Scientist: The target is a bacterial tautomerase cis-CaaD-like domain-containing protein: MPLYRCTTPVGTLDDTGRQRIAETITAIHCDLTGAPPTFVHVQFFDGPEPTLHGGIRAGRDATLTDRLIERCVREVGAIAGVEFSMRTTATNASSIFEGGRVFPEPGEEAAWLDAR

The starting antibody Fv, numbered sequentially along each chain, is: VH: DVQLQESGPSLVKPSQTLSLTCSVTGDSITSEFQSWIRKFPGNRLEYMGYVYDEGTTAYNPSLKSRISITRDTSKNQYYLDLNSVTTEDTATYYCANFSGNYWGQGTLVTVSA VL: DIVLTQSPATLSVTPGNSVSLSCRASQSVSFFLHWYQQKSHESPRLLIKAASRLASGIPSRFSGSGSGTDFTLSINSVETEDFGMYFCQQIKTDNPTFGGGTKLEIK

A model of the two together, with the target as the first chain:
């Protein structure tokens, strides 16, 4: 299950901006991967630097990952009015604990790398 | 190029199970959501469901009691089984990916005594 | 289930004129709506993704607009190859329902 995290400084986004970012990330992910929108989840956090993180399934083409990052940084940055840095982590399809950890506490971004 | 092709019987008797195969070439199905759609006489399209893996399926609620969509990644194929068919199941059946940018050519299945 | 109502059911047009086709959803689908063309004896062809994004290989005379519950497919300067059926599909839910279609025919 794809999980995206959007971190922005306090006051960068309101509810409308968050909704638009969630819909935009969902559309980009679905366009590039063919997944249904219901599989994409987006969480929002406050933090000092604008960052995007995407947890996606292992086995994706590296070209697809580059396009995902380029589109997300460009389109989400335009909505939020800030320049994001973004990275992705790959998860194995058999990573069952991912379901129990899909909604991590703020500041626990490193836990996504445990999908090996 | 990705290509999808439906295969299976063109005639099925009422109360039997309609079984179709979608064969996919040009890409692996392991990372794709694969759909079945049917078109009734009179140009009405009905989404039937999708499969991704054994634990990830979704079915049209009107068909849920009698539909099964499965896959075999070693053959790069996915399948439709529709139980207890009636003449109202007569339609052209399509396989397609969920995004809708790849469709098979369609196969007409007639349900008749 | 989300019901999509397409109008008109049939639209007659002289080639070279422009047309708009309507799709209305029974509840909001945000912008998660696709448009397809289907000509006689052919499979559906994806035209528009996510309400307004032109699909690969589709001529720029096709465009889509709308969000929420009201959507429009526009064809600028209809060509003879454009005649056929047009369907909308919502993809917001796990039961991605189709509209009833609009037949575009030569006047």
């Amino acid at each position: 299950m794809p999980l995206y995290r959007c971190t922005t400084p306090v006051g960068t986004l309101d509810d409308t901006g968050r909704q638009r970012i969630a819909e935009t990330i969902t559309a980009i992910h679905c366009d590039l991967t063919g997944a249904p929108p219901t599989f994409v989840h987006v969480q929002f956090f406050d933090g000092p630097e604008p960052t995007l993180h995407g947890g996606i399934r292992a086995g994706r083409d590296a070209t697809l990952t580059d396009r995902l990052i380029e589109r997300c940084v460009r389109e989400v940055g335009a909505i939020a009015g800030v320049e994001f840095s973004m990275r992705t982590t790959a998860t194995n399809a058999s990573s069952i604990f991912e379901g129990g950890r899909v909604f991590p506490e703020p500041g626990e971004e490193a836990a996504w790398l445990d999908a090996r | 190029d990705v290509q999808l092709q439906e295969s299976g019987p063109s005639l099925v008797k009422p109360s039997q199970t309609l079984s179709l195969t979608c064969s996919v070439t040009g890409d692996s199905i392991t990372s794709e959501f694969q759909s079945w759609i049917r078109k009734f006489p009179g140009n009405r399209l009905e989404y039937m469901g999708y499969v991704y893996d054994e634990g990830t399926t979704a079915y049209n609620p009107s068909l849920k009691s009698r539909i099964s969509i499965t896959r075999d990644t070693s053959k790069n194929q996915y399948y439709l089984d529709l139980n207890s068919v009636t003449t109202e199941d007569t339609a052209t059946y399509y396989c397609a990916n969920f995004s809708g940018n790849y469709w098979g050519q369609g196969t007409l299945v007639t349900v008749s005594a | 289930d989300i019901v999509l109502t397409q109008s008109p059911a049939t639209l007659s047009v002289t080639p070279g004129n422009s047309v708009s086709l309507s799709c209305r959803a029974s509840q909001s689908v945000s912008f998660f709506l696709h448009w397809y063309q289907q000509k006689s004896h052919e499979s559906p062809r994806l035209l528009i993704k996510a309400a307004s994004r032109l699909a690969s290989g589709i001529p720029s005379r096709f465009s889509g607009s709308g969000s929420g519950t009201d959507f429009t497919l526009s064809i600028n300067s209809v060509e003879t190859e454009d005649f056929g059926m047009y369907f909308c599909q919502q993809i917001k839910t796990d039961n991605p329902t189709f509209g009833g279609g609009t037949k575009l025919e030569i006047k």

All structures and binding outcomes here are computed predictions, not measurements.

The first candidate is light K49N/I91W. Light K49 forms a salt bridge with target D31, and light I91 grazes target P37. What happens?

Colleague: It is predicted to bind worse, and the model cannot place the antibody reliably. Losing the charge pair or crowding in a tryptophan could each be responsible.

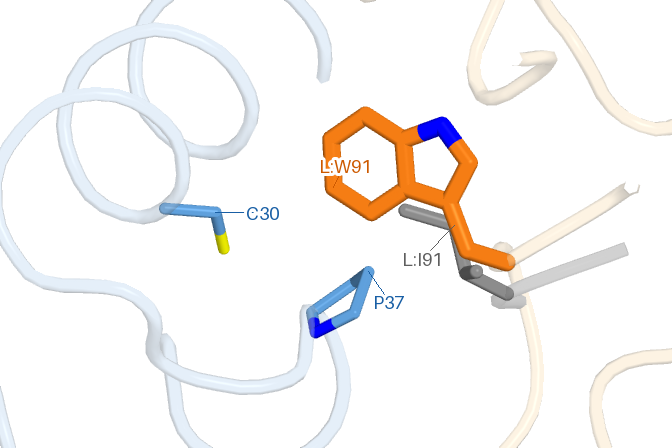
Light I91W near target C30 and P37, with the old side chain gray, the new one orange and target residues blue. In every panel, a dashed line is a polar contact in that particular model; a bond that most other predictions lack is treated as absent in the text.

Scientist: Heavy F33 rests against target A35, P36 and F39. What does heavy F33Y do?

Colleague: It comes out behind in the prediction. Tyrosine keeps those contacts and adds target G34, so the contacts don't explain the loss. Its hydroxyl may be costly to bury against this nonpolar patch.

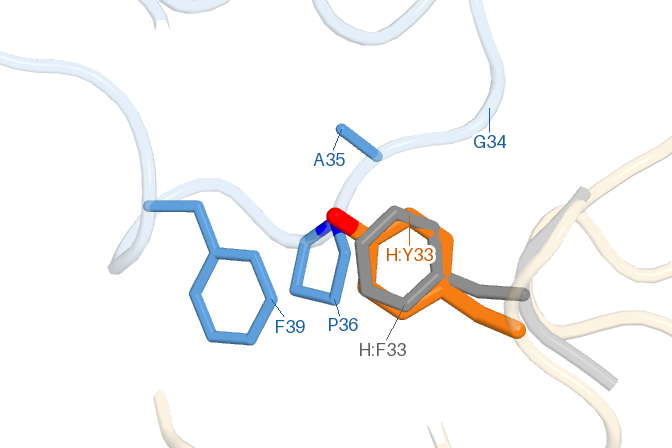
Heavy F33Y beside target G34, A35, P36 and F39.

Scientist: And heavy F98L with light D94P? Heavy F98 covers target A35, P36 and P37, while light D94 touches and hydrogen-bonds to target T38.

Colleague: That candidate is far less likely to bind, by the model, and no dependable arrangement emerges. Leucine lacks the broad ring and proline cannot replace aspartate's hydrogen bonding, so either edit could be at fault.

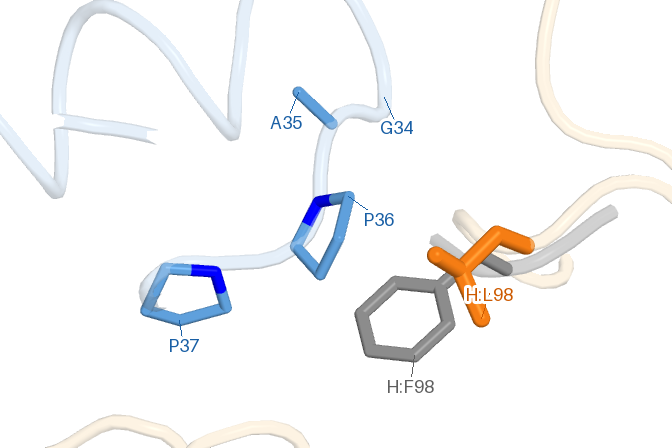
Heavy F98L beside target G34, A35, P36 and P37.

Scientist: What about heavy F33Q, replacing the ring that meets target A35, P36 and F39?

Colleague: It is predicted to bind far worse, with no trustworthy placement on the target. A flexible, polar glutamine is probably a poor partner for those hydrophobic side chains.

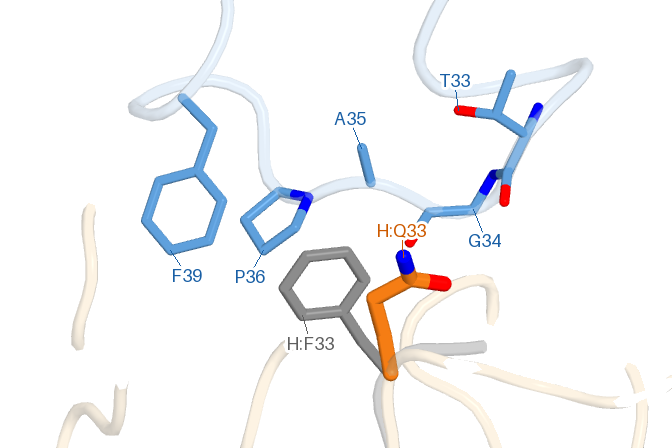
Heavy F33Q with target T33 through P36 and F39.

Scientist: Light S30 hydrogen-bonds to target E23, and light F31 lies against target E23 and A27. How does light S30R/F31H fare?

Colleague: The pair is predicted to be harmful. Light R30 makes a salt bridge with target E23, but light H31 holds no lasting contact, and heavy F98 loses target P37. The new charge pair apparently fails to offset the lost packing.

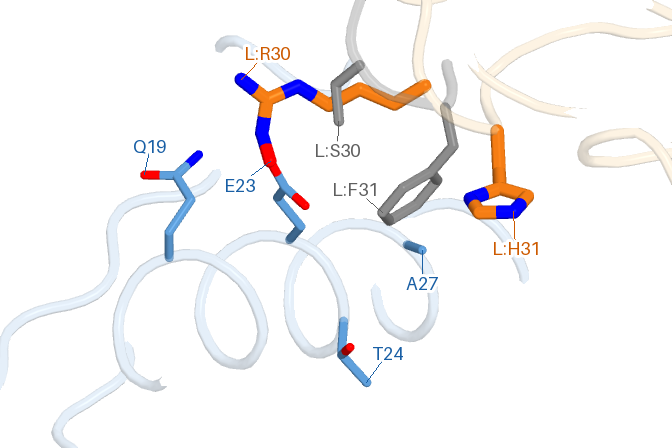
Light S30R/F31H near target Q19, E23, T24 and A27.

Scientist: Next is heavy S31D/S99R. Heavy S31 only brushes target R60, as heavy S99 does target C30 and G34.

Colleague: This is predicted to bind better and becomes the working design. Heavy R99 hydrogen-bonds to the backbone of target L32 and rests on target G34, while heavy D31 just grazes target T33. Arginine's reach to the end of that helix may help, though neither edit is tested alone.

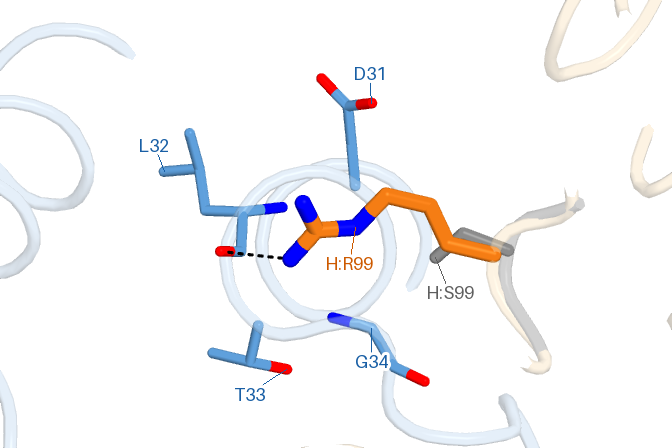
Heavy S99R near target D31 through G34, with the old binder laid onto the new pose.

Scientist: What of heavy F33M with light S30L? The phenylalanine sits on target A35, P36 and F39, and the serine touches and hydrogen-bonds to target E23.

Colleague: It falls far behind the working design in the prediction, and its position on the target is uncertain. Methionine's hydrophobicity may be no substitute for a flat ring, but leucine also removes a hydrogen-bonding group.

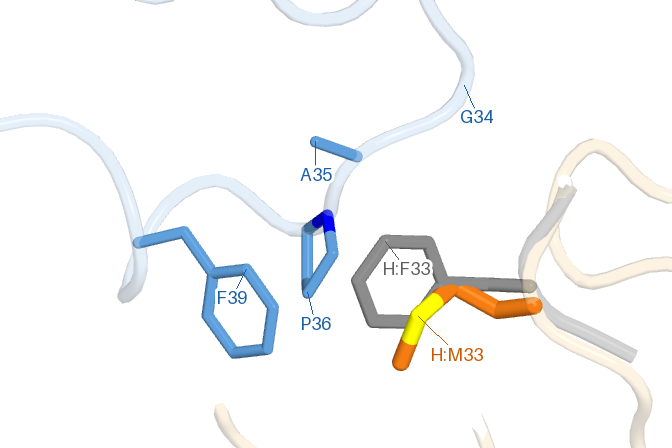
Heavy F33M beside target G34, A35, P36 and F39.

Scientist: Light L54, in CDR-L2, has no consistent contact with the target. Does light L54R matter?

Colleague: It is predicted to be harmless, with no real gain, and is not kept. Arginine finds no partner either. Heavy Y50 loses its contact with target F39, at no evident cost.

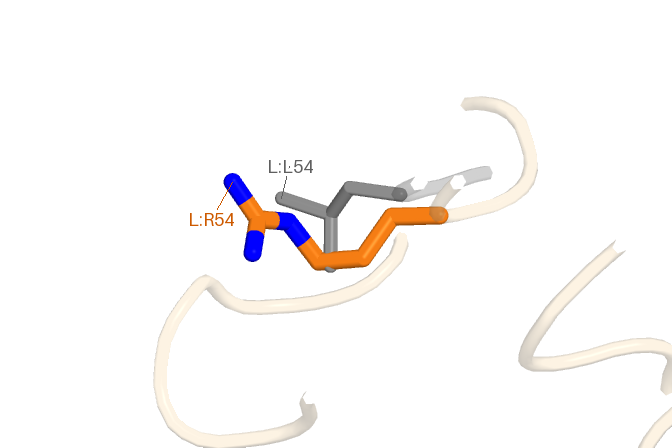
Light L54R, with no target residue close enough to draw.

Scientist: Heavy G55, in CDR-H2, also lacks a regular partner. What about heavy G55P?

Colleague: It comes out about level in the prediction, so the working design stays. Proline doesn't engage the target, and the loop seems to tolerate its rigidity.

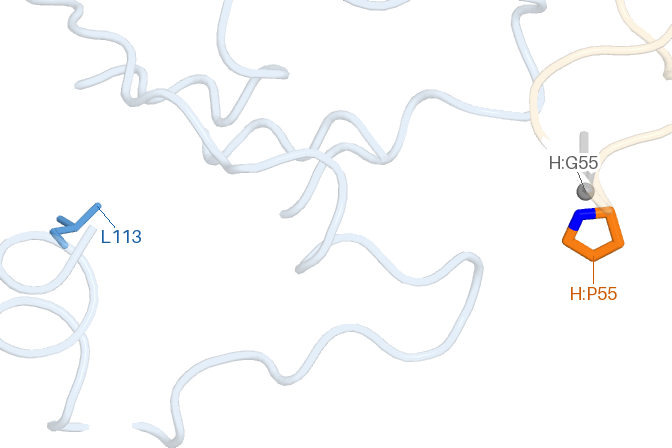
Heavy G55P with target L113.

Scientist: Then light F31I, which replaces the ring lying against target E23 and A27?

Colleague: It comes out ahead in the prediction and is carried forward. Light I31 keeps only target E23. Elsewhere, heavy D31 gains a salt bridge with target R57 and light I91 settles against target P37, while heavy Y50 loses target F39. The smaller, still hydrophobic side chain may let the antibody seat differently.

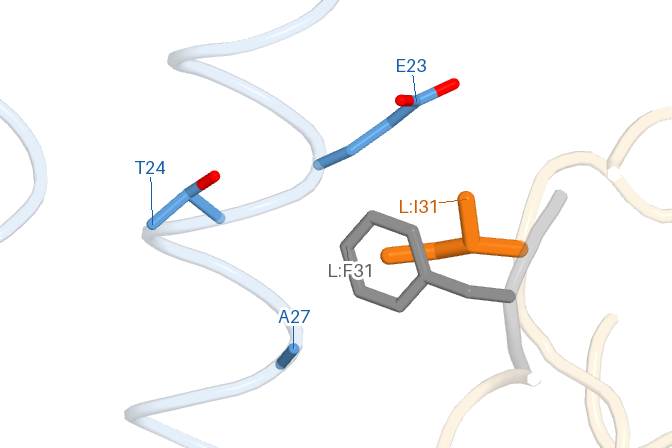
Light F31I beside target E23, T24 and A27.

Scientist: Heavy D31 now pairs with target R57, and heavy R99 meets target G34 and the L32 backbone. What does heavy D31G/R99P do?

Colleague: The model makes it far less likely to bind. Heavy G31 hardly reaches target R57, which pairs with heavy D53 instead. Heavy P99 keeps target G34 but lacks the hydrogen bond. Heavy Y52 shifts its packing from target R57 to F39, which heavy T56 loses. Glycine and proline may both alter loop shape.

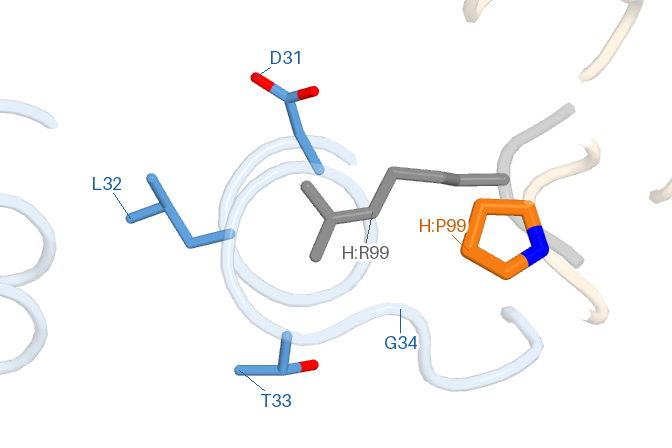
Heavy R99P near target D31, L32, T33 and G34.

Scientist: How about light F32I/K92R? Light F32 rests on target T26 and P37, and light K92 skims target T38.

Colleague: It is predicted to bind far worse. Light I32 touches target A27 instead, light R92 only brushes target P37 and T38, and light I31 loses target E23. The ring may be needed to span target T26 and P37, though the arginine could share the blame.

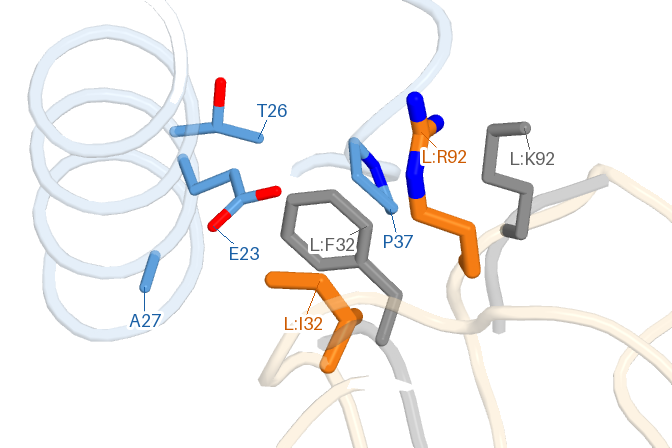
Light F32I/K92R with target E23, T26, A27 and P37.

Scientist: Heavy Y52 lies along target R57 and hydrogen-bonds to it, while heavy F98 covers target A35 through P37. What happens with heavy Y52I/F98Y?

Colleague: Together they are predicted to be very harmful. Heavy I52 has no stable contact, and heavy Y98 retains only target P36. Heavy T56 also loses target F39, and heavy R99 its hydrogen bond. The fit probably suffers in both loops.

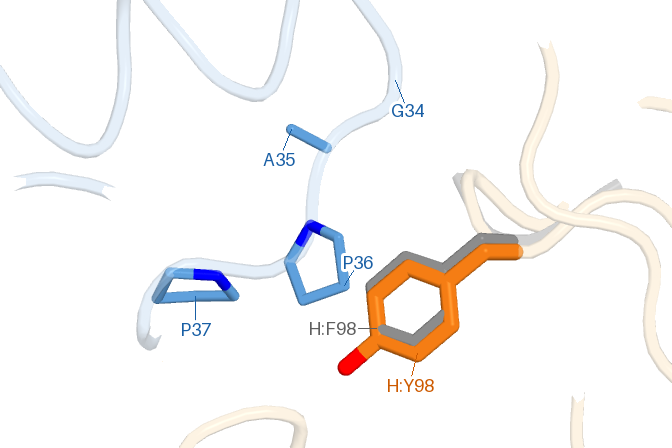
Heavy F98Y beside target G34, A35, P36 and P37.

Scientist: And heavy D31H with light K92D? The old aspartate pairs with target R57, and the lysine grazes target T38.

Colleague: It is about as likely to bind, by the model, and is not adopted. Heavy H31 merely brushes target T33 and R60, and light D92 still grazes target T38. Heavy F98 loses target A35, heavy R99 its hydrogen bond, and light D94 its packing against target T38. The salt bridge looks dispensable, unless the light edit compensates.

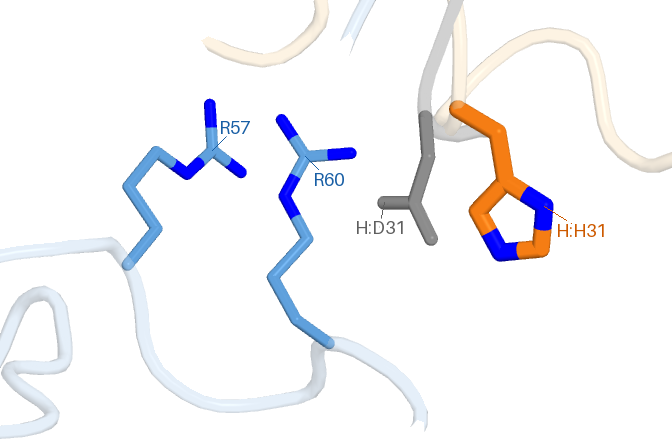
Heavy D31H near target R57 and R60.

Scientist: What does heavy F98I do alone, where the ring covers target A35, P36 and P37?

Colleague: It is predicted to bind worse. Isoleucine reaches only target P36, which heavy Y50 loses. The heavy R99 hydrogen bond and light D94 packing also go, although heavy D31 gains packing against target R57. A compact, branched side chain seems unable to cover this stretch as phenylalanine does.

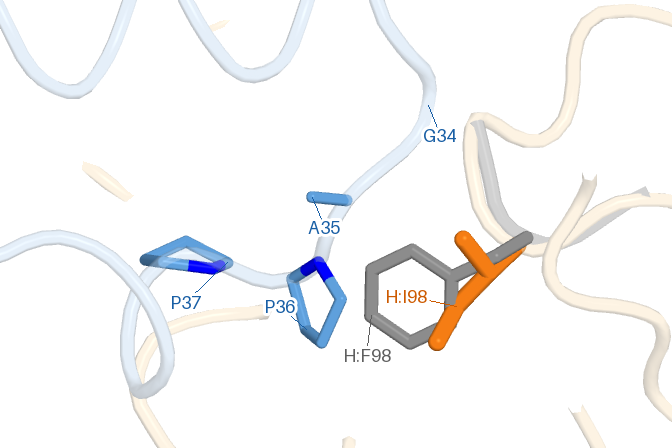
Heavy F98I beside target G34, A35, P36 and P37.

Scientist: Heavy D31L/F98L changes that same ring and the aspartate paired with target R57. How does it compare?

Colleague: It comes out far behind in the prediction. Heavy L31 lies against target G59 and R60, and heavy D53 pairs with target R57. Heavy L98 holds only target P36, while heavy Y50, Y52 and T56 all lose packing. That fits a need for phenylalanine at heavy 98, without isolating it.

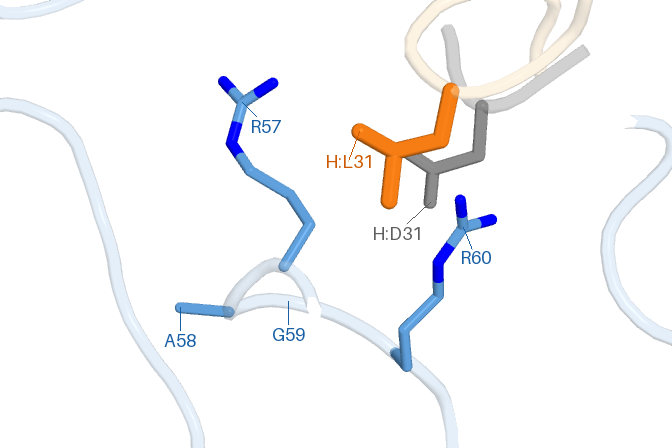
Heavy D31L near target R57 through R60, with the old binder laid onto the new pose.

Scientist: What about heavy D31R with light K49I? Both old residues form salt bridges, heavy D31 with target R57 and light K49, in the framework, with target D31.

Colleague: The model finds this less likely to bind. Heavy R31 just skims target T33, light I49 scarcely reaches target D31, and heavy Y52 and T56 lose packing. Arginine may be unwelcome near the target's own arginines, and isoleucine offers an aspartate no countercharge.

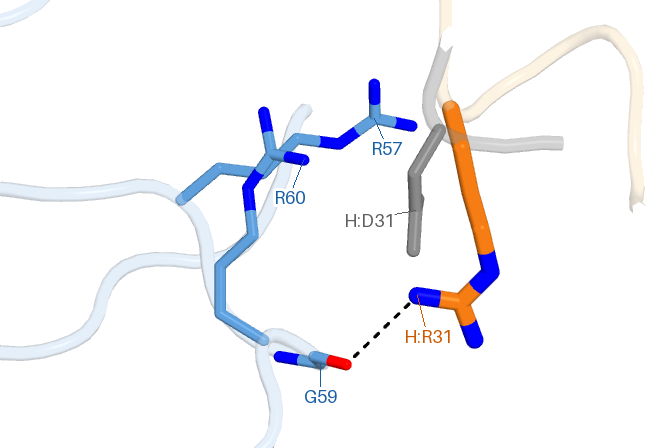
Heavy D31R near target R57, G59 and R60.

Scientist: And heavy G55R with light K92G? The glycine has no regular partner, and the lysine only grazes target T38.

Colleague: This is predicted to bind better, and both edits join the working design. Heavy R55 makes no lasting contact, and light G92 still grazes target T38. Light R53 gains target A27, while heavy Y52 and light D94 lose packing and heavy R99 loses its hydrogen bond. These contacts don't explain the gain. Altered loop flexibility is one possibility.

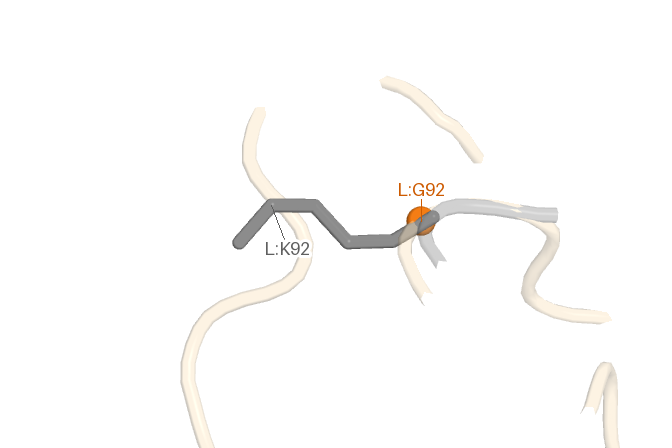
Light K92G, with no target residue close enough to draw.

Scientist: Which design is best overall?

Colleague: That one, carrying heavy S31D/G55R/S99R and light F31I/K92G. It is predicted to bind far better than the start, with a confidently modelled interface. Its sequence is: VH: DVQLQESGPSLVKPSQTLSLTCSVTGDSITDEFQSWIRKFPGNRLEYMGYVYDERTTAYNPSLKSRISITRDTSKNQYYLDLNSVTTEDTATYYCANFRGNYWGQGTLVTVSA VL: DIVLTQSPATLSVTPGNSVSLSCRASQSVSIFLHWYQQKSHESPRLLIKAASRLASGIPSRFSGSGSGTDFTLSINSVETEDFGMYFCQQIGTDNPTFGGGTKLEIK

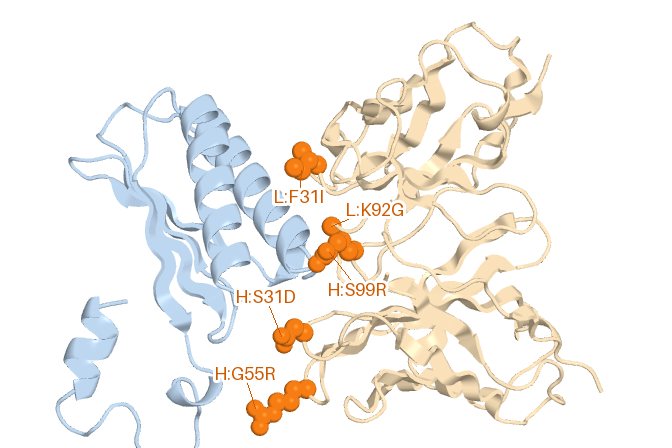
The whole final complex, with the target pale blue, the binder pale orange and side chains that differ from the start as orange spheres.

Scientist: So what does this target want from a binder?

Colleague: The predictions favor aromatic rings around the nonpolar patch of target A35, P36, P37 and F39. The evidence is clearest for phenylalanine at heavy 33 and 98, where single edits lose ground. Light F32 also appears important, and heavy Y50, heavy T56 and light I91 complete the packing.

Around that core, they favor complementary polar groups: light K49 against target D31, light S30 against target E23, and light D94 against target T38. Light R53 pairs with target E75, despite sitting near target R71. Heavy D31 and R99 help as a pair and end up at target R57 and G34, though that salt bridge may be optional. At light 31, isoleucine is preferred to phenylalanine, and heavy R55 with light G92 is favored for unclear reasons.

The predictions argue against adding polarity at heavy 33, swapping the core phenylalanines for aliphatic side chains, or removing the charge at light 49, although that last warning rests only on paired edits.